An arginine on a loop of thymidylate kinase from Mycobacteriales marked one side of the site examined here, which also took in several helices and a stretch of β-strand. A 63-residue minibinder was mutated against this surface, each trial being compared with the best design so far, termed the parent sequence. All structures and outcomes were computed rather than measured, so changes in binding refer to how a predicted interface was rated.

Target sequence: MQCNPFDVAGRRCSSEETKLIAPKRLICIAGGDGSGKTTQIARLSAALQAQGHTIAPVTIWDAFLDTSVASKLPFRSADIYGYLKLLSPLSRAHFLFHALHLALELAGKRDADTVLLNAYWYKYFATEVAHGGEPSVLRQLAAGFPEPDLTFYLTISPADALARKRQRSDYESGYGDKDEFLAFQERSHATIETLAEEFAWIRLDGTTAPADLTTAMSERIREDS

Starting binder sequence: KKKLTKDEIEVLLNIRDIARKQYGIKFKTFKELFIFYNRWQGGEQDIDEYDLDDDFLDKRLKD

In silico complex, binder last:
């Protein structure tokens, strides 16, 4: 019988359940907005499956997307951004990290030998710092998340990321002022760079052709096995 | 409006397969899949720049 951390009686699961994702291979794709993380999660999933691996991609919202679980929660994924607007910064940080923890619990139960993390806690740590969150408090929230076996960092400058979005939305956008958005992205990028150095992430130029990025990651994953 | 390339369509169909397997989600139209993809990635692409109302795309969705 699997332990359910949401047991209304408040019983905690056994210590075996605290190994959130073991013994699965844990691979993260990190980077700022506009770096191509989700495209590479989809591409790399297909490439690794073609090599005989079983893959579970993970996003922060998985518990709210999985119809077998979401029916037990107070709201669905469509309600999340409206809910986030109601939260104080600290409450929002707790919610984001709680949602990610739920996503990892689901991933640990899936029949897959490899988990592909889309952004992991790194993105949300960086955006919360950019919103003025206290790094020491956010680090405490992050403390329970295991370090991935490999993390690939798809690099893109904030200016290039903004230019990418501006080109994609020029058809509709009109001539709005983007200075506040760019400043926020620059603060977030600075935090991502600090994490990349701290954890010695494998840097890949995010402007590289998508297929070449996938090949590079696949080869590095094979070599690391 | 831009047309999705063959490679972009294949990425989206892989995401459909992930969504079906992991979340139990089915899509009636390719536009619904593309909306899901944008939410799944945090809204990184502008949905309105693409021509998504296409019977060909909806047929690809059903295989």
């Amino acid at each position: 019988m699997q332990c359910n951390p949401f047991d209304v009686a408040g019983r905690r699961c056994s210590s075996e359940e605290t190994k959130l994702i073991a013994p699965k291979r844990l691979i993260c794709i990190a980077g700022g907005d506009g770096s191509g993380k989700t495209t590479q999660i989809a591409r790399l999933s297909a490439a690794l499956q073609a090599q005989g691996h079983t893959i579970a991609p993970v996003t922060i919202w998985d518990a709210f997307l999985d119809t077998s679980v979401a029916s037990k929660l107070p709201f669905r994924s469509a309600d999340i951004y409206g809910y986030l607007k109601l939260l104080s910064p600290l409450s929002r940080a707790h919610f984001l990290f709680h949602a990610l923890h739920l996503a990892l619990e689901l991933a640990g139960k899936r029949d897959a030998d490899t988990v592909l993390l889309n952004a992991y806690w790194y993105k949300y740590f960086a955006t919360e710092v950019a919103h003025g969150g206290e790094p020491s408090v956010l680090r405490q929230l992050a403390a329970g998340f295991p370090e991935p076996d490999l993390t690939f960092y798809l690099t893109i400058s904030p200016a290039d990321a903004l230019a990418r979005k501006r080109q994609r939305s020029d058809y509709e956008s009109g001539y709005g002022d983007k200075d506040e958005f760019l400043a926020f992205q620059e603060r977030s990028h600075a935090t991502i760079e600090t994490l990349a150095e701290e954890f010695a992430w494998i840097r890949l130029d995010g402007t590289t052709a998508p297929a070449d990025l996938t090949t590079a990651m696949s080869e590095r994953i094979r070599e690391d096995s | 409006k831009k047309k999705l390339t063959k490679d972009e369509i294949e990425v989206l169909l892989n995401i459909r397969d992930i969504a079906r397997k992991q979340y139990g989600i089915k899509f009636k139209t390719f536009k619904e899949l593309f909306i899901f993809y944008n939410r799944w990635q945090g809204g990184e692409q502008d949905i309105d720049e693409y021509d998504l109302d296409d019977d060909f795309l909806d047929k690809r969705l059903k295989d």

In the starting model, the binder's first helix ran from Ala42 and Arg43 of the target, past Pro57, to Arg110 and the segment from Asp62 to Thr67. Its second helix met the target's Thr38, Thr59, Leu65 and Ala78. All mutations below were made in the binder.

The first trial, D48N, left the modelled interface essentially unchanged. Neither the aspartate nor the asparagine at this loop position held a steady contact with the target, which probably explained why losing the charge mattered little. The binder's Glu44 gained a hydrogen bond to the backbone of target Gly34, but the starting design remained the parent sequence.

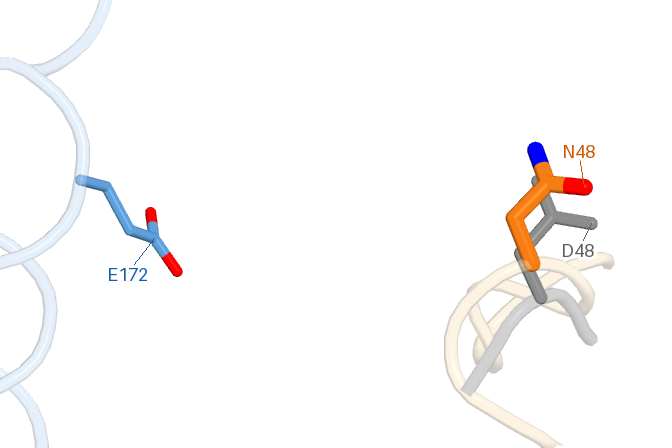
D48N near target Glu172, with the old side chain in gray, the new one in orange and target residues in blue. Only one of the repeated predictions is pictured each time, with dashes for its possible hydrogen bonds; the text follows the consensus of the predictions, so the two can differ.

W40F, in the second helix, also made no appreciable difference and was not kept. The tryptophan had rested against Thr38, Pro57 and Thr59 of the target, whereas the smaller phenylalanine lay against Leu65 and Ser77. Binder Gln41 exchanged its packing against target Thr38 for a backbone hydrogen bond, and binder Val11 lost touch with target Arg43. The new contacts apparently made up for the old.

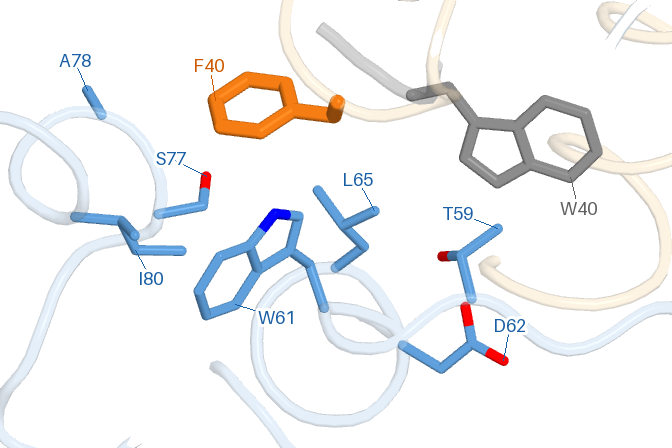
W40F among target residues including Thr59, Leu65 and Ser77.

With Q22S, the modelled interface deteriorated. Gln22, in the first helix, had hydrogen-bonded to the backbone of target Pro57, while lying against target Arg110 and bonding to it through its own backbone. Serine made only a side-chain hydrogen bond to Arg110, and was probably too short to bridge the arginine and the strand.

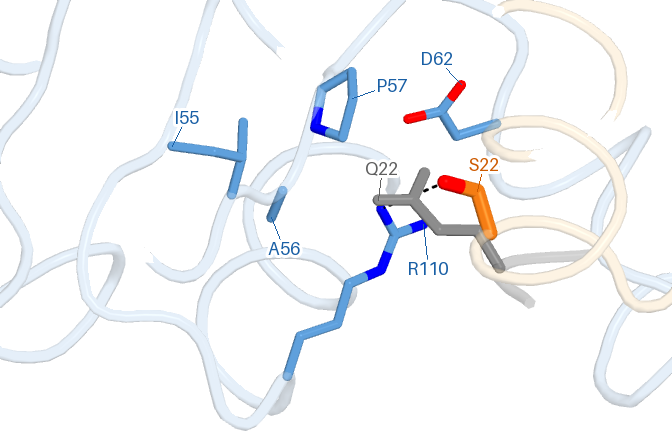
Q22S with target Pro57, Arg110 and their neighbours.

Y23M caused a large deterioration in the modelled interface. Tyr23 had hydrogen-bonded to the target's Asp62 and nestled against Asp62, Leu65 and Asp66, with its backbone bonded to Thr67. The methionine variant could not be placed on the target with confidence, so its contacts could not be interpreted. A flexible side chain with neither ring nor hydroxyl was presumably a poor substitute on this partly acidic surface.

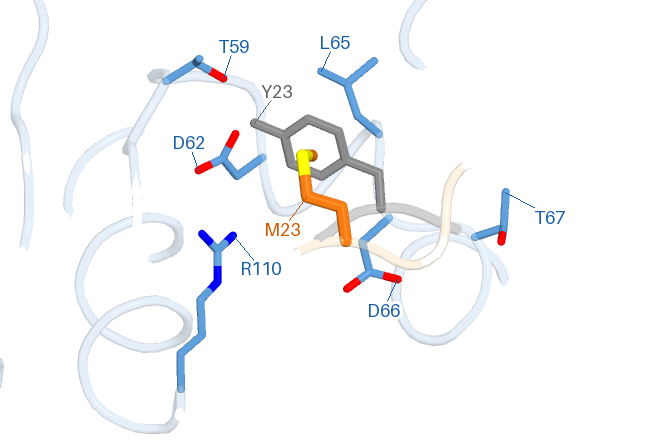
Y23M with target Asp62, Leu65, Asp66 and Thr67.

The modelled interface deteriorated with Q22N as well. Asparagine still leaned against the target's Arg110, but the hydrogen bonds to that residue and to the Pro57 backbone were gone. Since it carries the same amide as glutamine on a chain one methylene shorter, the result suggested that reach mattered here.

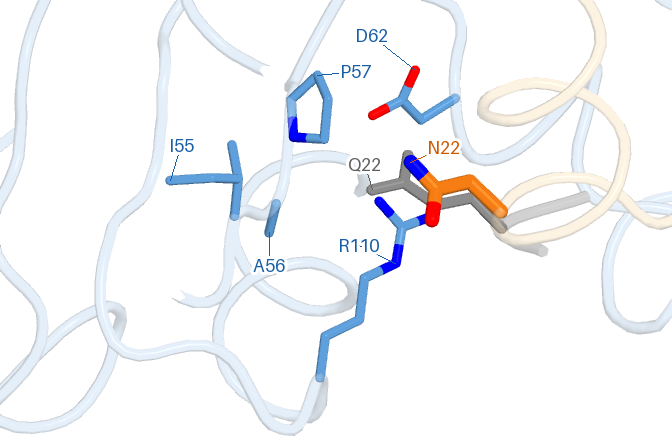
Q22N shown against target Pro57 and Arg110.

Q41S improved the modelled interface and was carried forward in a new parent sequence. Both glutamine and serine, at the end of the second helix, sat against target Thr38, so the contacts did not explain the gain. A small residue may simply have been easier to accommodate there.

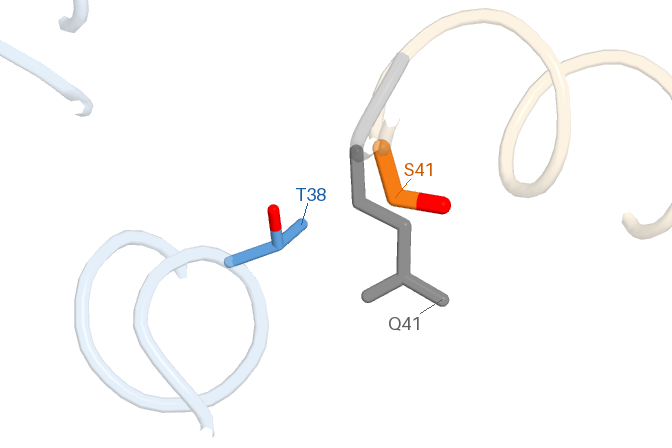
Q41S beside target Thr38.

After V11F, the modelled interface deteriorated sharply. In the parent sequence, Val11 of the first helix had fitted against Thr39 and Arg43 on a target helix, but with phenylalanine no reliable binding arrangement was predicted. The ring was probably too bulky for the space between the two helices.

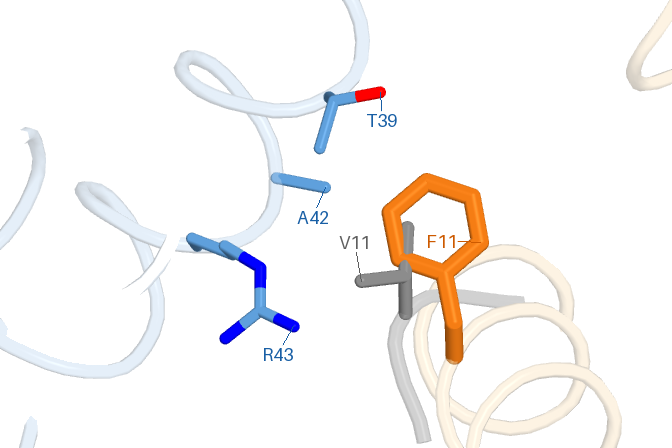
V11F facing target Thr39, Ala42 and Arg43.

Y23H led to a deterioration of the modelled interface. Histidine preserved the backbone bonds to target Thr67, stayed against Asp62 and Asp66, and formed hydrogen bonds to Asp66 and Arg110. However, it gave up the tyrosine's hydrogen bond to Asp62 and its contact with Leu65, and gains elsewhere, including binder Ile25 meeting Leu65, did not compensate. Taken with the methionine result, this pointed to a preference for the full length of tyrosine's ring and hydroxyl.

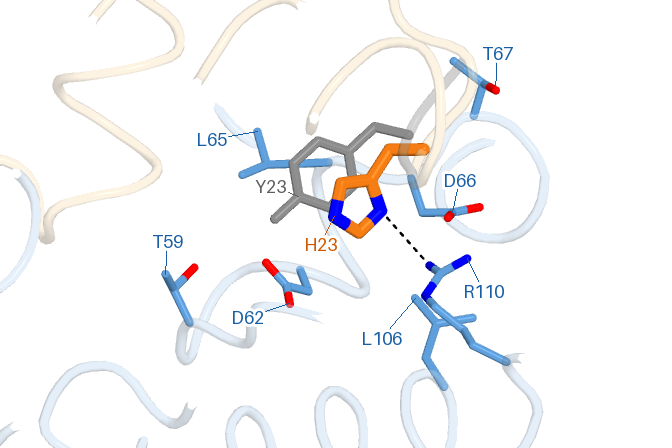
Y23H with target Asp62, Leu65, Asp66, Thr67 and Arg110.

The modelled interface also deteriorated with I15M, in the first helix. Methionine touched target Ala42 just as isoleucine had, and binder Trp40 even gained contacts with target Ile41 and Val58. The contacts therefore offered no clear explanation, although the more rigid, branched isoleucine may have made the better fit.

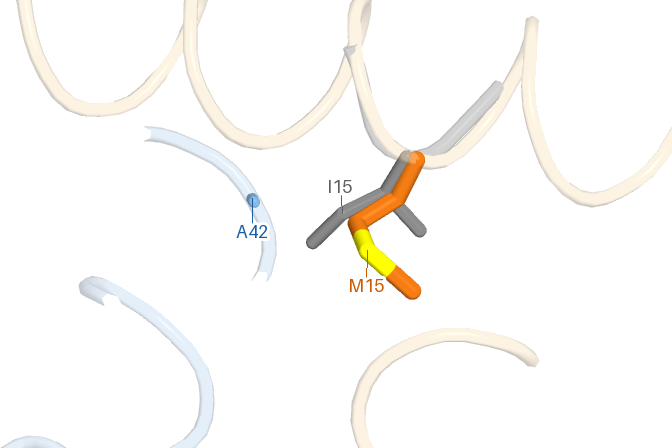
I15M opposite target Ala42.

N14L brought an improvement in the modelled interface and joined Ser41 in the parent sequence. Asn14, in the first helix, had only grazed the target's Ala42 and Ala46, whereas leucine settled against both and against Arg43. Alanine methyl groups offer an amide no hydrogen-bonding partner, so a nonpolar side chain plausibly suited this patch better. Further contacts appeared between binder Gln22 and target Pro57, binder Arg39 and target Ala78, and binder Trp40 and target Ile41.

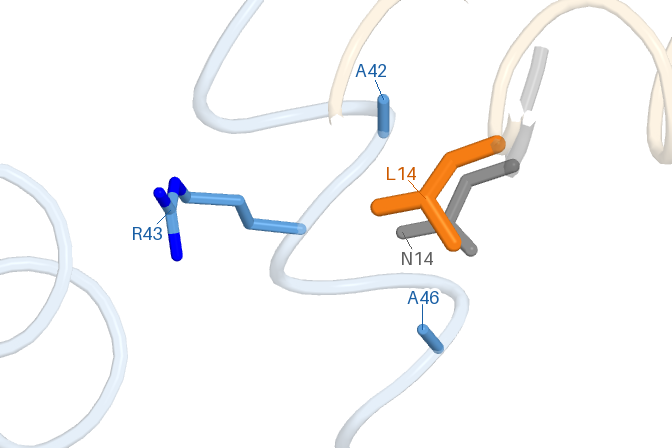
N14L with target Ala42, Arg43 and Ala46.

E44T had no clear effect on the modelled interface and was set aside. In the model of this parent sequence, the glutamate, on the loop after the second helix, merely brushed target Tyr81. Threonine made a similarly faint contact with Arg168, so little seemed to have been lost or gained.

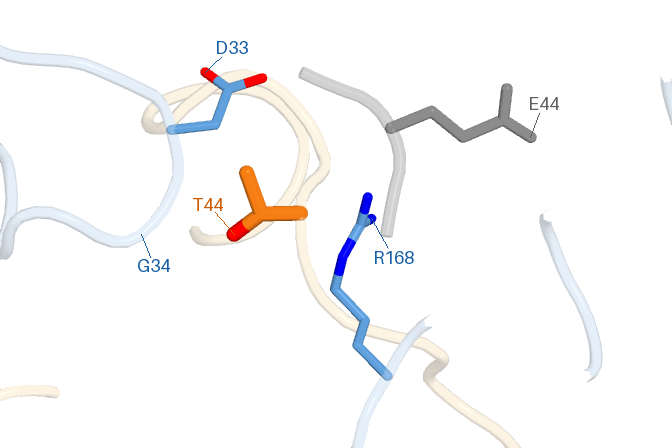
E44T near target Asp33, Gly34 and Arg168, with the old binder laid onto the new pose.

With I25Y, the modelled interface improved, and the variant became the parent sequence. Ile25, in the loop following the first helix, had scarcely reached the target's Leu65 and Thr67. Tyrosine lay against both and hydrogen-bonded to the backbone of Leu65. Its longer side chain appeared to close a gap, supplying a ring to cover the leucine and a hydroxyl to meet the main chain.

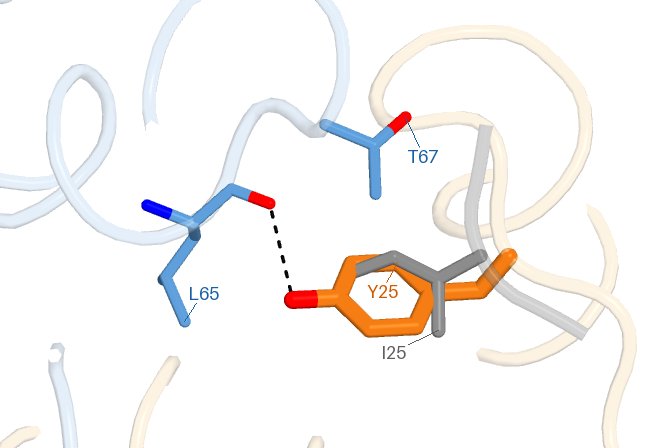
I25Y with target Leu65 and Thr67.

S41L made the modelled interface deteriorate. Where serine had rested against target Thr38, leucine lay against Thr59 and formed backbone hydrogen bonds to Thr38 and Asn118. Meanwhile, the binder's Gln22 and Trp40 both lost their packing against target Pro57, and its Arg39 parted from Ala78. The larger residue may have shifted the binder, consistent with serine having also outperformed glutamine.

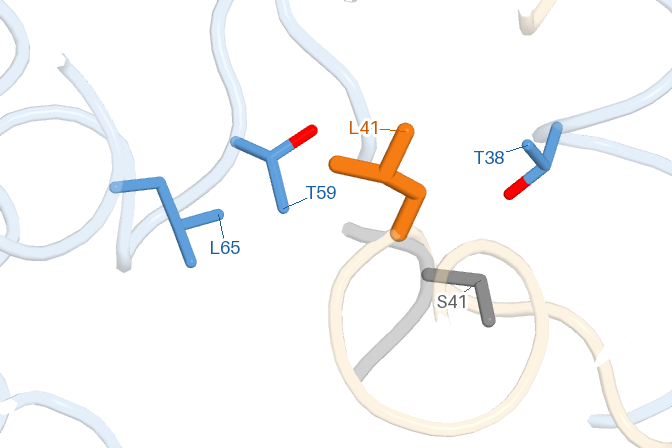
S41L with target Thr38, Thr59 and Leu65.

The modelled interface held steady with E44G, which was not adopted. In the current parent sequence, Glu44 formed salt bridges with target Lys123 and Lys165 but also lay close to the like-charged Asp33. Glycine lost all of these and only skimmed Gln167, Arg168, Ser169 and Glu172. Attraction and repulsion may have roughly cancelled, and the glutamate's changing partners from model to model suggested that it was loosely placed.

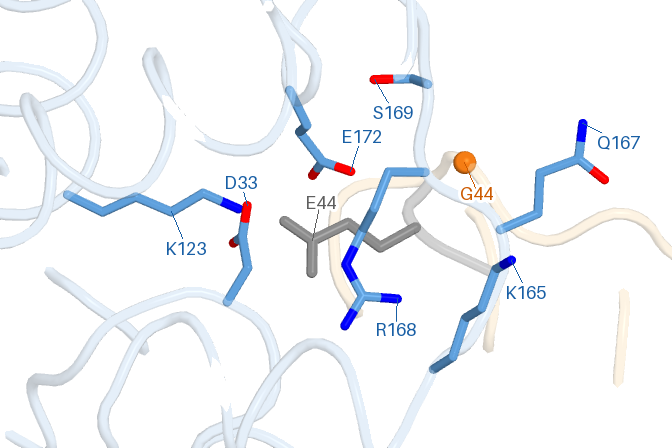
E44G among target residues including Asp33, Lys123, Lys165 and Arg168.

R39Q likewise left the modelled interface about where it was, and the arginine was retained. This second-helix residue had lain against target Ala78, whereas glutamine hydrogen-bonded to the adjacent Ser77. The arginine had made no salt bridge to the target, so its charge appeared dispensable.

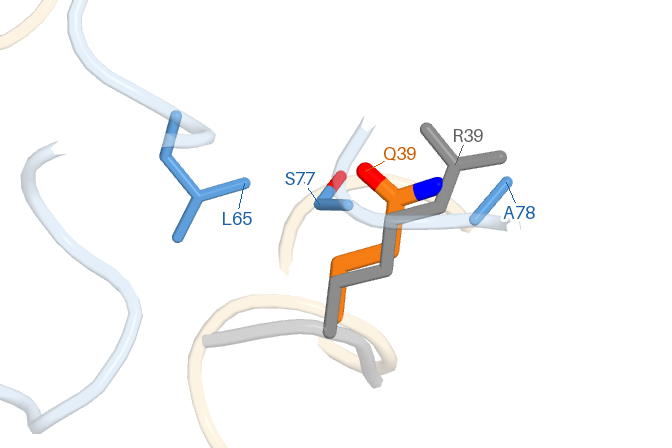
R39Q with target Leu65, Ser77 and Ala78.

A large deterioration of the modelled interface followed I15R. Arginine abandoned the isoleucine's contact with target Ala42, lying instead against Thr38 and hydrogen-bonding to Thr39. The binder's Tyr37 lost its contact with Thr38, and its Tyr25 lost both its packing and its hydrogen bond with target Leu65. As with methionine, a longer, flexible chain seemed ill suited to this position, and the added charge may have worsened the mismatch.

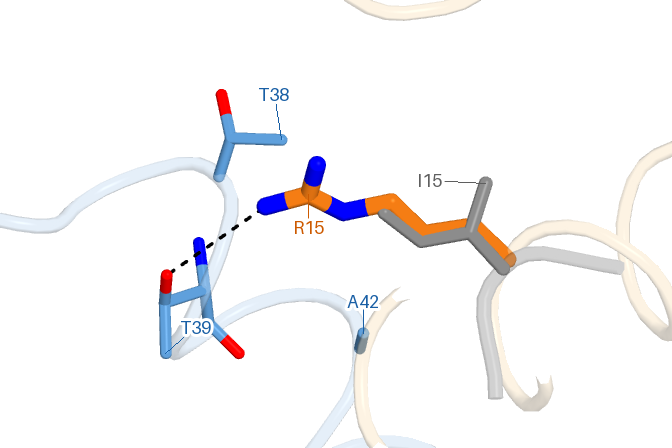
I15R with target Thr38, Thr39 and Ala42.

With F36T, the modelled interface deteriorated markedly. Phe36, in the second helix, had covered target Leu65, but threonine kept no consistent contact with the target. Binder Tyr25 also lost its hydrogen bond to the Leu65 backbone, while binder Leu14 and Trp40 lost contact with target Arg43 and Ile41, respectively. Losses so far apart suggested that the ring helped to seat the whole binder.

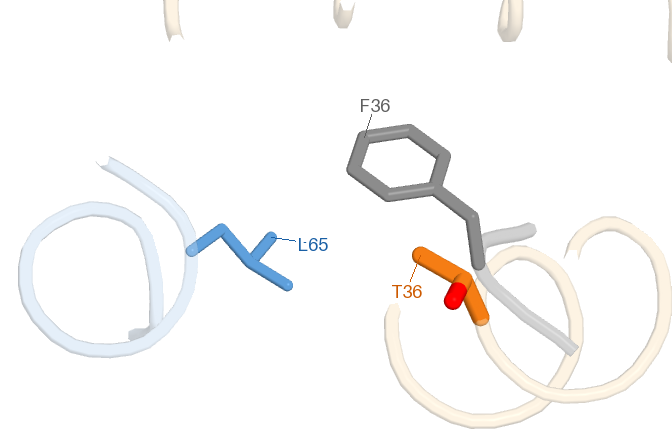
F36T beside target Leu65.

Q22W produced no meaningful change in the modelled interface and was not kept. Like glutamine, tryptophan lay against the target's Pro57 and Arg110 and maintained the backbone bond to Arg110, but its side chain hydrogen-bonded to the backbone of Ile55 instead of Pro57. It also spread over Ile55, Ala56, Asp111 and Ala112, although binder Tyr25 lost its packing against target Leu65. Unlike serine and asparagine, tryptophan could reach the strand backbone, which may explain why it was tolerated.

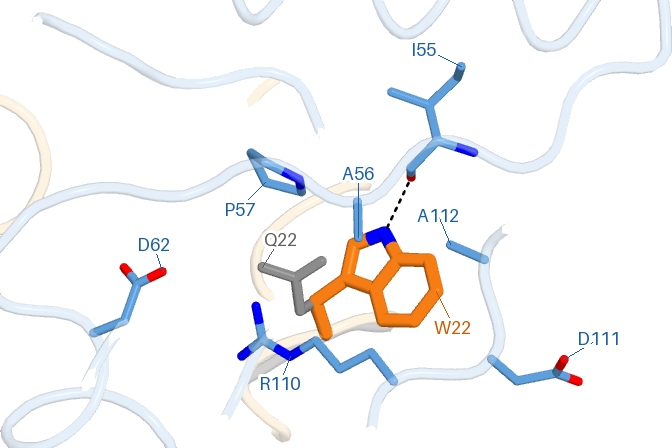
Q22W with target Ile55, Ala56, Pro57, Arg110, Asp111 and Ala112.

The best design overall thus combined N14L, I25Y and Q41S. Its modelled interface was greatly improved over that of the starting design and was predicted with confidence.

Final binder sequence: KKKLTKDEIEVLLLIRDIARKQYGYKFKTFKELFIFYNRWSGGEQDIDEYDLDDDFLDKRLKD

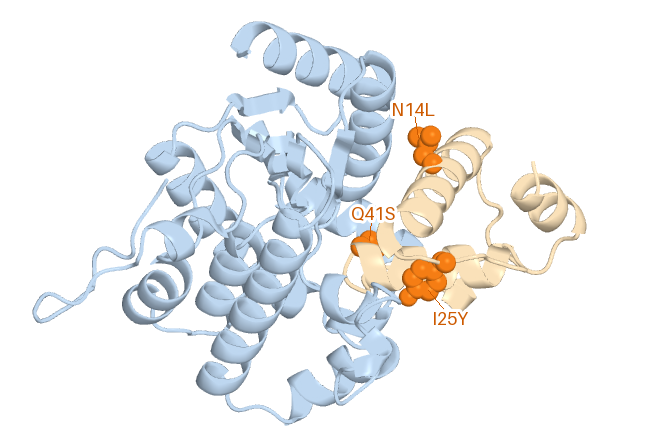
The final complex, with the target in pale blue, the binder in pale orange and the side chains that differ from the start as orange spheres.

Taken together, the predictions favored aromatic binder residues around the target's Leu65: phenylalanine at position 36, and tyrosines at 23 and 25, whose hydroxyls could reach Asp62 and the Leu65 backbone. Along the target helix bearing Thr39, Ala42 and Ala46, they favored aliphatic side chains, namely valine at 11, leucine at 14 and isoleucine at 15. Position 22 did best with a hydrogen-bond donor long enough to reach the target strand while staying against Arg110, and position 41 with a small residue beside target Thr38. Position 40 accepted either aromatic residue tried, and the charges at 39, 44 and 48 appeared to count for little. The changes to avoid, according to the models, were bulk at 11 or 41, long flexible or charged chains at 15, short chains at 22, and the loss of tyrosine at 23 or of the ring at 36.